The target was a protein-tyrosine-phosphatase from Polyangiaceae.

Target sequence: MSELENFSFVLPGELAGMAYPHAPRAVEELVELGFRSMVSLSRRAPSPHALGSLVHLHCPLADFTRIPSVDLLRAVAFLERAPRPAVVHGEGGIGRTGVVLACRLVALGRSSTEAIHEVRRARPGSIDDPELEASVEEFELFYRSGREPSTSAPFNFAPASPLDRVVHGAERPGFGMALWSASGIRSSVVAPPGAAQHPDPSDAPVEAWLGFMARQGMREVLCLLDEGELALHRVPLLGRYQREFLRVTHVPLEGGAIPSPDALERALAALRRAEAGGAPIVVHCASGAGRAAVVLAAWLRARHGLAPDAAIGVIRDHARHFGARREPLKAGPAARDLLASVPARG

Starting minibinder sequence: MTRKEITKYLKKQFKSFGLSKKELKKLVDSFIKFIKLIDPDFVSAYDEDDILFIDDDDDDEEDIRYLNMFLFHFILYPDPDVFDILFK

The two are predicted to dock like this:
Amino acid sequence: MSELENFSFVLPGELAGMAYPHAPRAVEELVELGFRSMVSLSRRAPSPHALGSLVHLHCPLADFTRIPSVDLLRAVAFLERAPRPAVVHGEGGIGRTGVVLACRLVALGRSSTEAIHEVRRARPGSIDDPELEASVEEFELFYRSGREPSTSAPFNFAPASPLDRVVHGAERPGFGMALWSASGIRSSVVAPPGAAQHPDPSDAPVEAWLGFMARQGMREVLCLLDEGELALHRVPLLGRYQREFLRVTHVPLEGGAIPSPDALERALAALRRAEAGGAPIVVHCASGAGRAAVVLAAWLRARHGLAPDAAIGVIRDHARHFGARREPLKAGPAARDLLASVPARG
Amino acid sequence: MTRKEITKYLKKQFKSFGLSKKELKKLVDSFIKFIKLIDPDFVSAYDEDDILFIDDDDDDEEDIRYLNMFLFHFILYPDPDVFDILFK
Repeated sequence: MSELENFSFVLPGELAGMAYPHAPRAVEELVELGFRSMVSLSRRAPSPHALGSLVHLHCPLADFTRIPSVDLLRAVAFLERAPRPAVVHGEGGIGRTGVVLACRLVALGRSSTEAIHEVRRARPGSIDDPELEASVEEFELFYRSGREPSTSAPFNFAPASPLDRVVHGAERPGFGMALWSASGIRSSVVAPPGAAQHPDPSDAPVEAWLGFMARQGMREVLCLLDEGELALHRVPLLGRYQREFLRVTHVPLEGGAIPSPDALERALAALRRAEAGGAPIVVHCASGAGRAAVVLAAWLRARHGLAPDAAIGVIRDHARHFGARREPLKAGPAARDLLASVPARG
Repeated sequence: MTRKEITKYLKKQFKSFGLSKKELKKLVDSFIKFIKLIDPDFVSAYDEDDILFIDDDDDDEEDIRYLNMFLFHFILYPDPDVFDILFK
């Protein structure tokens, strides 16, 4: 090693750390070793002239303090996209450098404990402060929260209530992939893993949802997605439903808004029709927690005579029993007024 | 969640980025648009001035967990319109 101070790989041939590259030939040596990118965590970055052809991020991080997870994600996001091998440097290549290297390992599947251990093994003395360790631990929690499923119930599926066996709620097909689909639509810089050229390049998420609904005995579907939401699906969703369900009803509702009384009545008519035919029906919006929940609460009002607050409570609590999530008041407290306006049949 | 609540969340999260008011507004607009592509019900169609009344503390924790999830993807796969703000 000549010009590269405190240099070592954490991932052989892919990711290394080092001290500040102050020597004029340090970057030349990195290029000769095949390095393609660099992250600088120091207050001052090497000049653009000195960096030459390296793809570079200047991500200055405060020393001797807790590093916010968003700042670490910025560095990790760059490393995910950057050409390899990549090198990360601070001043000494020990503290901040060690944290960023560990957070990259966390993003690759290690726990914070494993990541810190691996970095220290490759780079003795790294991550030498409790606040730096805490930064990696907090990053792992942040990173995991971005990947965990939102409900334990598959597809956020549950019966609406214990009061009948007909009406059910769920998320839309592909909602579990929705973050990746939305990311692919937005991003034009670097294609993310799993965010293909198409928001949903295959039938698989739709087929999984349909197979699940068939196994649950669902015979009918009430789709509450608006036209904009349907346009985002590459699979023509309503047409695909028509091949699988006895009856498909589409009542588009604006997300985040209180349904009109007329749209709500069209939704309730579909539920009455399913009950009359003895056909279990699944009502879905995007997540299954908002628009679907309003419709389910309205059903309890109209069909089972519950007072508005009782209907809201039953929908919420019964879903929780199954590990699902329903929030009939998600759009705001005015949803209670809409529910109060629904004639209770008794 | 209201726009006001989401703005407060993002201001806290991006405090270290040294954003101008104009940059923060642009990030908030882009973030809300991103969330609406995923789950339009997550963002209220109505502005709400009353910040006191969330009926259930579990709902607040759940909303923050979702916001963390959205923010994770928002930074990891950035929109070109805000790329320079995120990686300046």

All structures and changes in binding described here were computed, and none was measured in the laboratory.

The first step substituted I to F at position 75 and P to D at position 78 of the binder. I75, in helix 3, had packed on target L73, while loop residue P78 only grazed target R81, R186 and S187. Predicted affinity was essentially unaltered, and the starting design remained the running best. F75 also reached target V70, R74 and A77, and D78 formed a salt bridge with target R81, but packing lost elsewhere may have offset these gains.

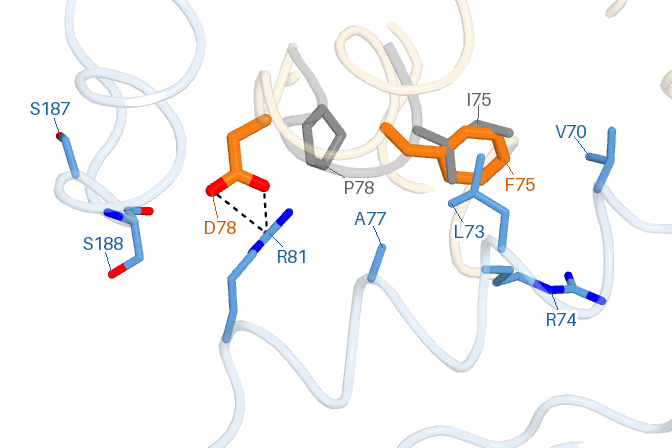
I to F at position 75 and P to D at position 78 near target V70, L73, R74, A77 and R81, with old side chains gray, new ones orange and target residues blue. These views use one predicted model apiece and draw its polar contacts as dashes; the text follows the consensus of the predictions, so the two can differ.

Step 2 substituted V to L at position 43, a loop site in marginal contact with target G256. The predicted effect on binding was neutral, and valine was kept. Leucine came no more firmly into contact. Binder Y46 gained packing while P40 and A45 lost backbone hydrogen bonds to target G256, possibly an even exchange.

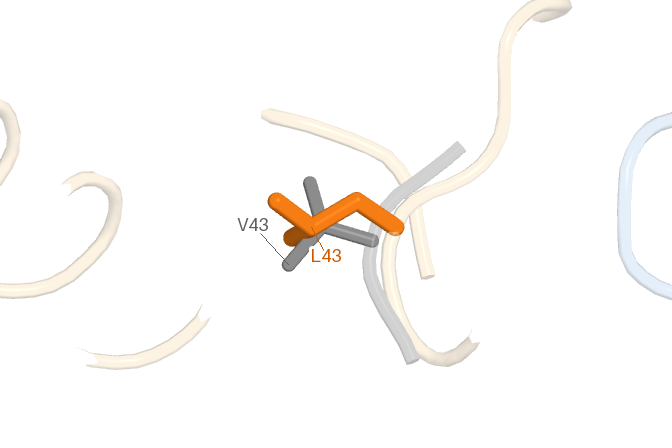
V to L at position 43, with no target residue near enough to be drawn.

Step 3 substituted F to M at position 74, where the helix 3 phenylalanine had packed on target R186. Per the model, this probably lowered affinity greatly, and it was discarded. Methionine found no stable contact, the binder shifted, and its I38 left target L179 and A182. The rigid ring may have supported the binding arrangement in a way that a flexible chain could not.

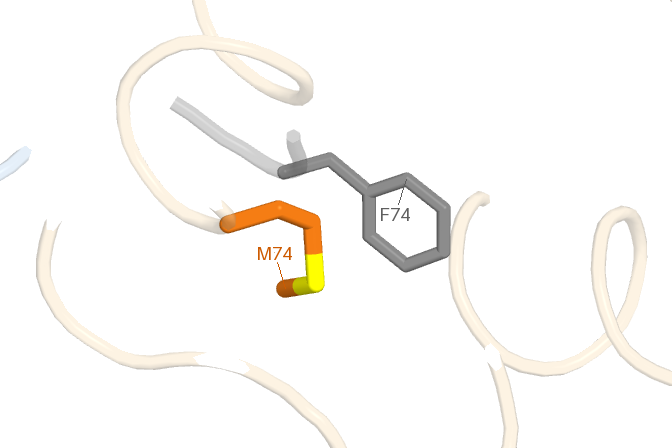
F to M at position 74, with the old binder laid onto the new pose and no target residue within drawing range.

Step 4 substituted Y to D at position 66 in helix 3, where tyrosine had rested against target S150 and R325. Predicted affinity improved, and the variant became the running best. D66 formed a salt bridge with target R325, while binder D63 lost its own. A carboxylate here probably suited the positively charged arginine better than an aromatic ring did.

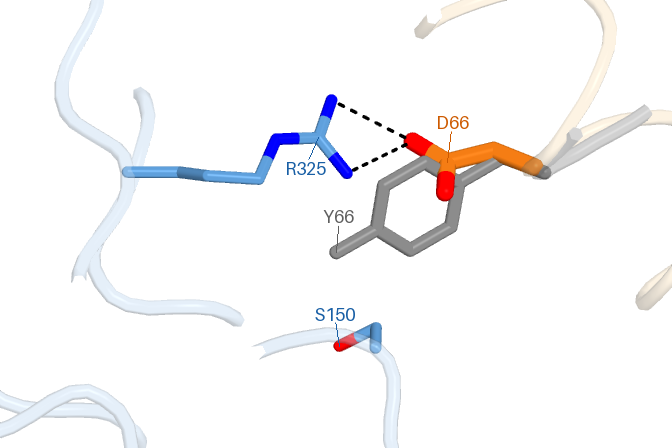
Y to D at position 66, beside target S150 and R325.

Step 5 substituted D to L at position 66, replacing the aspartate paired with target R325. The computed effect on binding was negative, so aspartate stayed. Leucine merely brushed target S150 and R325. Together with the tyrosine result, this suggested that charge mattered more here than hydrophobic surface.

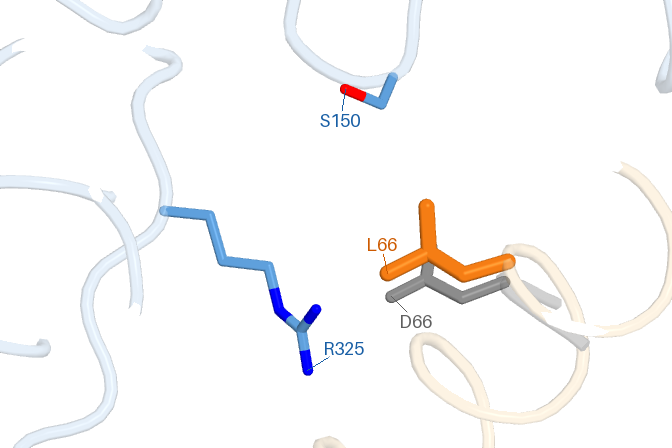
D to L at position 66, beside target S150 and R325.

Step 6 combined I to L at position 38 with D to Y at position 66. I38, in helix 2, had packed on target F175, A178 and L179, and D66 held the salt bridge to target R325. The model indicated that the pair probably lowered affinity, and neither was retained. L38 packed on target W180 instead, while Y66 hydrogen-bonded to target S150 but could not replace the ionic pair. Restoring tyrosine might alone have explained the decline, leaving the leucine's contribution unknown.

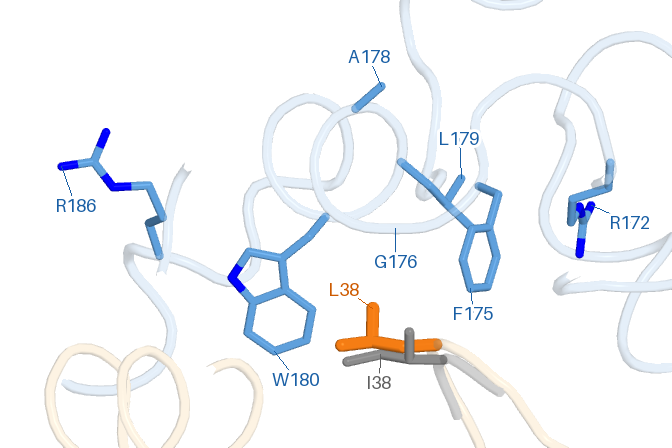
I to L at position 38, near target F175, A178, L179 and W180.

Step 7 combined E to D at position 62 with P to E at position 80. E62, in helix 3, had packed on target R325 and formed a salt bridge with it, and loop residue P80 lay against target V190. Affinity was predicted to improve, and both substitutions entered the running best. D62 preserved the interactions with target R325, whereas E80 had no persistent contact. The contacts did not explain the gain, and neither substitution could be credited separately.

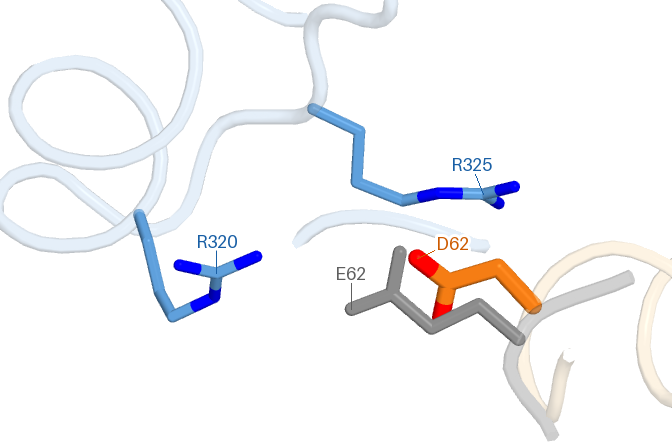
E to D at position 62, near target R320 and R325.

Step 8 substituted I to M at position 75, which had packed on target L73. The modelled effect on binding was negative, and isoleucine was retained. Methionine additionally reached target V70 and R74, but binder L71 lost its packing on target V70. As with phenylalanine earlier, wider contact brought no evident benefit, perhaps because isoleucine already fitted without disturbing its neighbours.

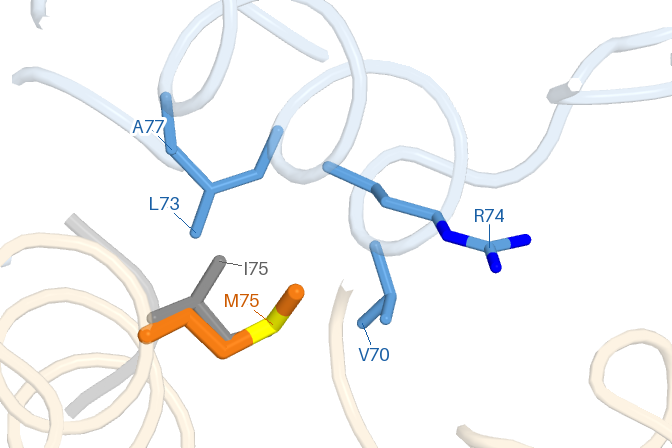
I to M at position 75, near target V70, L73, R74 and A77.

Step 9 substituted F to G at position 14 in helix 1. This phenylalanine had packed on target V70 in the starting design but had no consistent contact in the running best. Per the model, the substitution probably lowered affinity sharply, and it was rejected. The variant could not be placed on the target with confidence, so any explanation was tentative. Glycine favors helices poorly, and removing the ring may also have loosened the binder's own core.

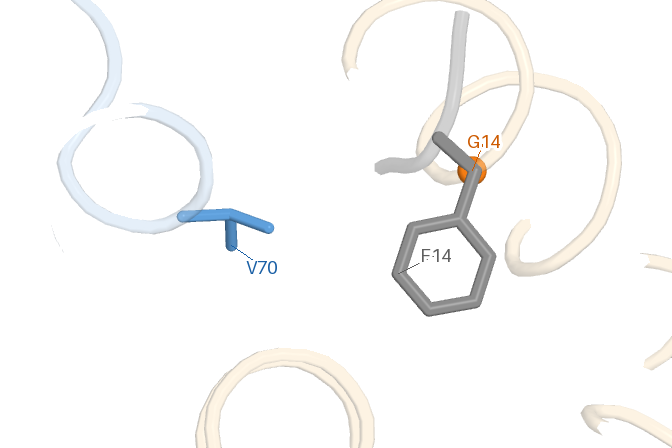
F to G at position 14 near target V70, with the variant laid onto the earlier design's pose.

Step 10 substituted K to R at position 88, the binder's C-terminal residue, which lightly touched target L57, H58 and R74. Predicted affinity was compromised, and lysine was kept. Arginine retained both the charge and the same faint contacts, which offered no explanation for the decline.

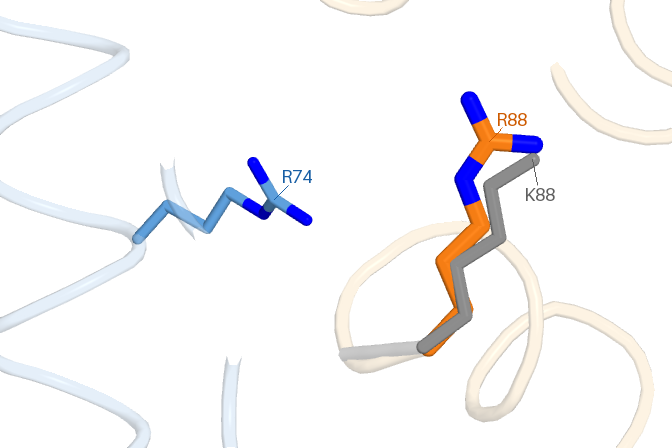
K to R at position 88, near target R74.

Step 11 combined I to M at position 38 with D to N at position 41. I38 had packed on target F175. Loop residue D41 had packed on target G290 and R291, accepted hydrogen bonds from the backbone of target G256 and R291, and formed a salt bridge with the latter. The predicted effect on binding was strongly negative, and both substitutions were dropped. M38 moved to target L179, and N41 kept the bond to target G256 but lost its hold on R291. Binder D39 and A45 also lost hydrogen bonds. Removing the charge plausibly unseated this loop, although the methionine may have contributed.

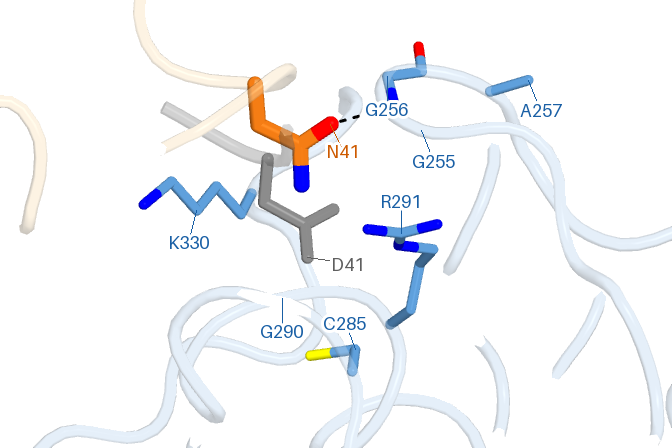
D to N at position 41, among target G256, G290, R291 and K330.

Step 12 combined F to E at position 42 with Y to F at position 77. Both were loop residues making only glancing contact, F42 with target K330 and Y77 with target R81, R147, W180, S183 and R186. According to the model, the pair probably left affinity about the same, and the running best stood. F77 packed on target S181. E42 formed a salt bridge with target K330 as binder D63 lost one, so the lysine may simply have changed partners.

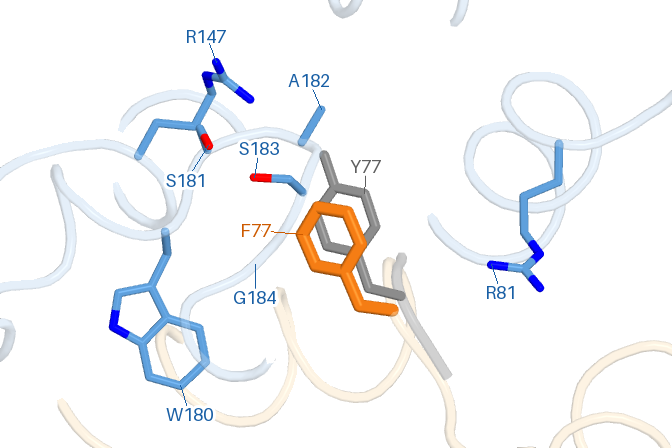
Y to F at position 77, near target R81, R147, W180, S181 and S183.

Step 13 substituted L to Q at position 37 in helix 2, which had skimmed target L232. Computed affinity was effectively unaltered, and leucine stayed. Glutamine only grazed target R172 and L232, although the backbone of binder I38 gained a hydrogen bond to target R172. The site was probably peripheral enough to tolerate a polar side chain.

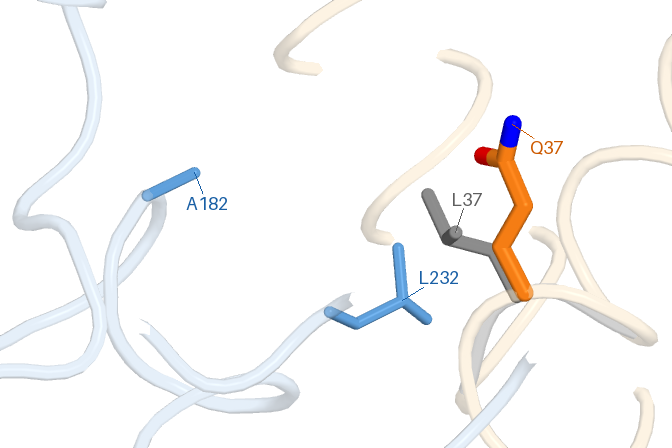
L to Q at position 37, near target A182 and L232.

Step 14 substituted F to V at position 72 in helix 3, where the ring had packed on target L73, F142, Y143, G146 and R147. The predicted effect on binding was positive, and the variant became the running best. Valine kept these contacts except that with target R147. Binder M69 and H73 gained packing on target G146, and binder L76 on target L73. The smaller hydrophobic side chain may have let the helix settle closer to the target.

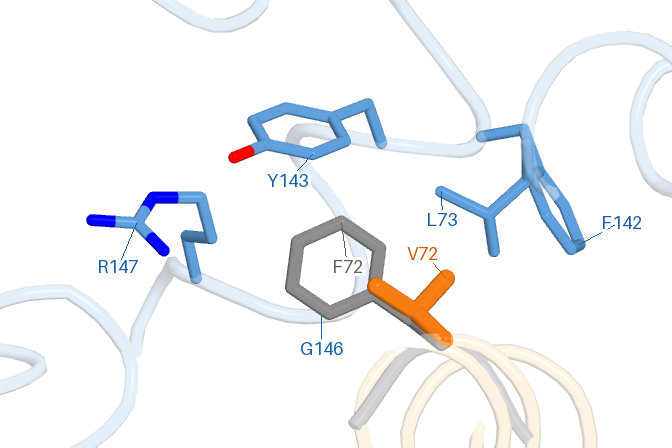
F to V at position 72, among target L73, F142, Y143, G146 and R147.

Step 15 substituted F to Y at position 17 in helix 1, which had packed on target V70, D71 and R74. Per the model, this probably lowered affinity, and phenylalanine was retained. Tyrosine lost the contact with target D71 and gained no hydrogen bond to the target, so its hydroxyl may have been a poor fit.

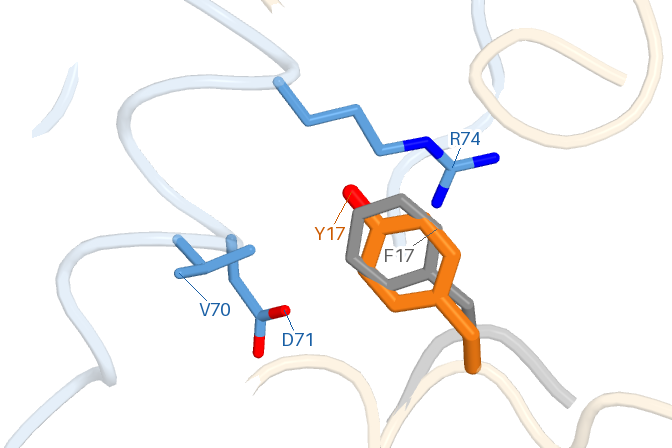
F to Y at position 17, beside target V70, D71 and R74.

The best design overall came from step 14 and carried E to D at position 62, Y to D at position 66, F to V at position 72 and P to E at position 80. Its interface was modelled with confidence, and it was predicted to bind far better than the starting design.

Final sequence: MTRKEITKYLKKQFKSFGLSKKELKKLVDSFIKFIKLIDPDFVSAYDEDDILFIDDDDDDEDDIRDLNMFLVHFILYPDEDVFDILFK

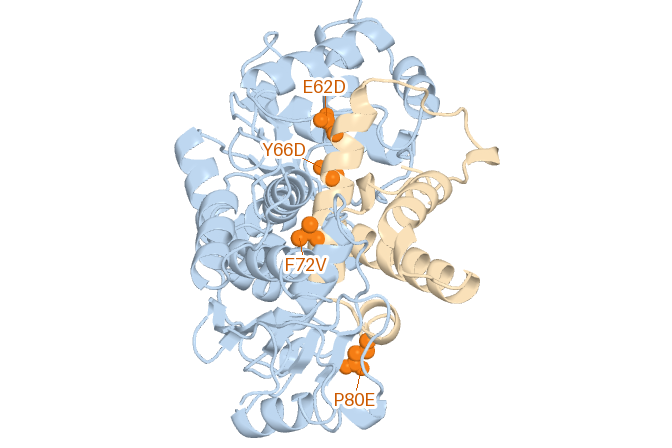
The whole final complex, with the target pale blue, the binder pale orange and side chains that differ from the start as orange spheres.

The predictions favored a binder that offered acidic side chains to the target's basic sites: D66 for target R325, with D62 alongside, and probably D41 for target R291, within a binder loop from D39 to Y46 held by hydrogen bonds. Along the target helices bearing V70, L73 and F142, they favored closely fitting hydrophobic residues, namely V72, I75 and F17 of the binder. Binder F14 and F74 also appeared worth preserving, possibly for structural support, whereas positions 37 and 43 tolerated the changes tried. The predictions disfavored leucine or tyrosine at position 66, glycine at 14, tyrosine at 17, methionine at 74 or 75 and arginine at 88, as well as neutralizing position 41 together with methionine at 38. Extra bulk or additional contacts alone did not reliably raise predicted affinity.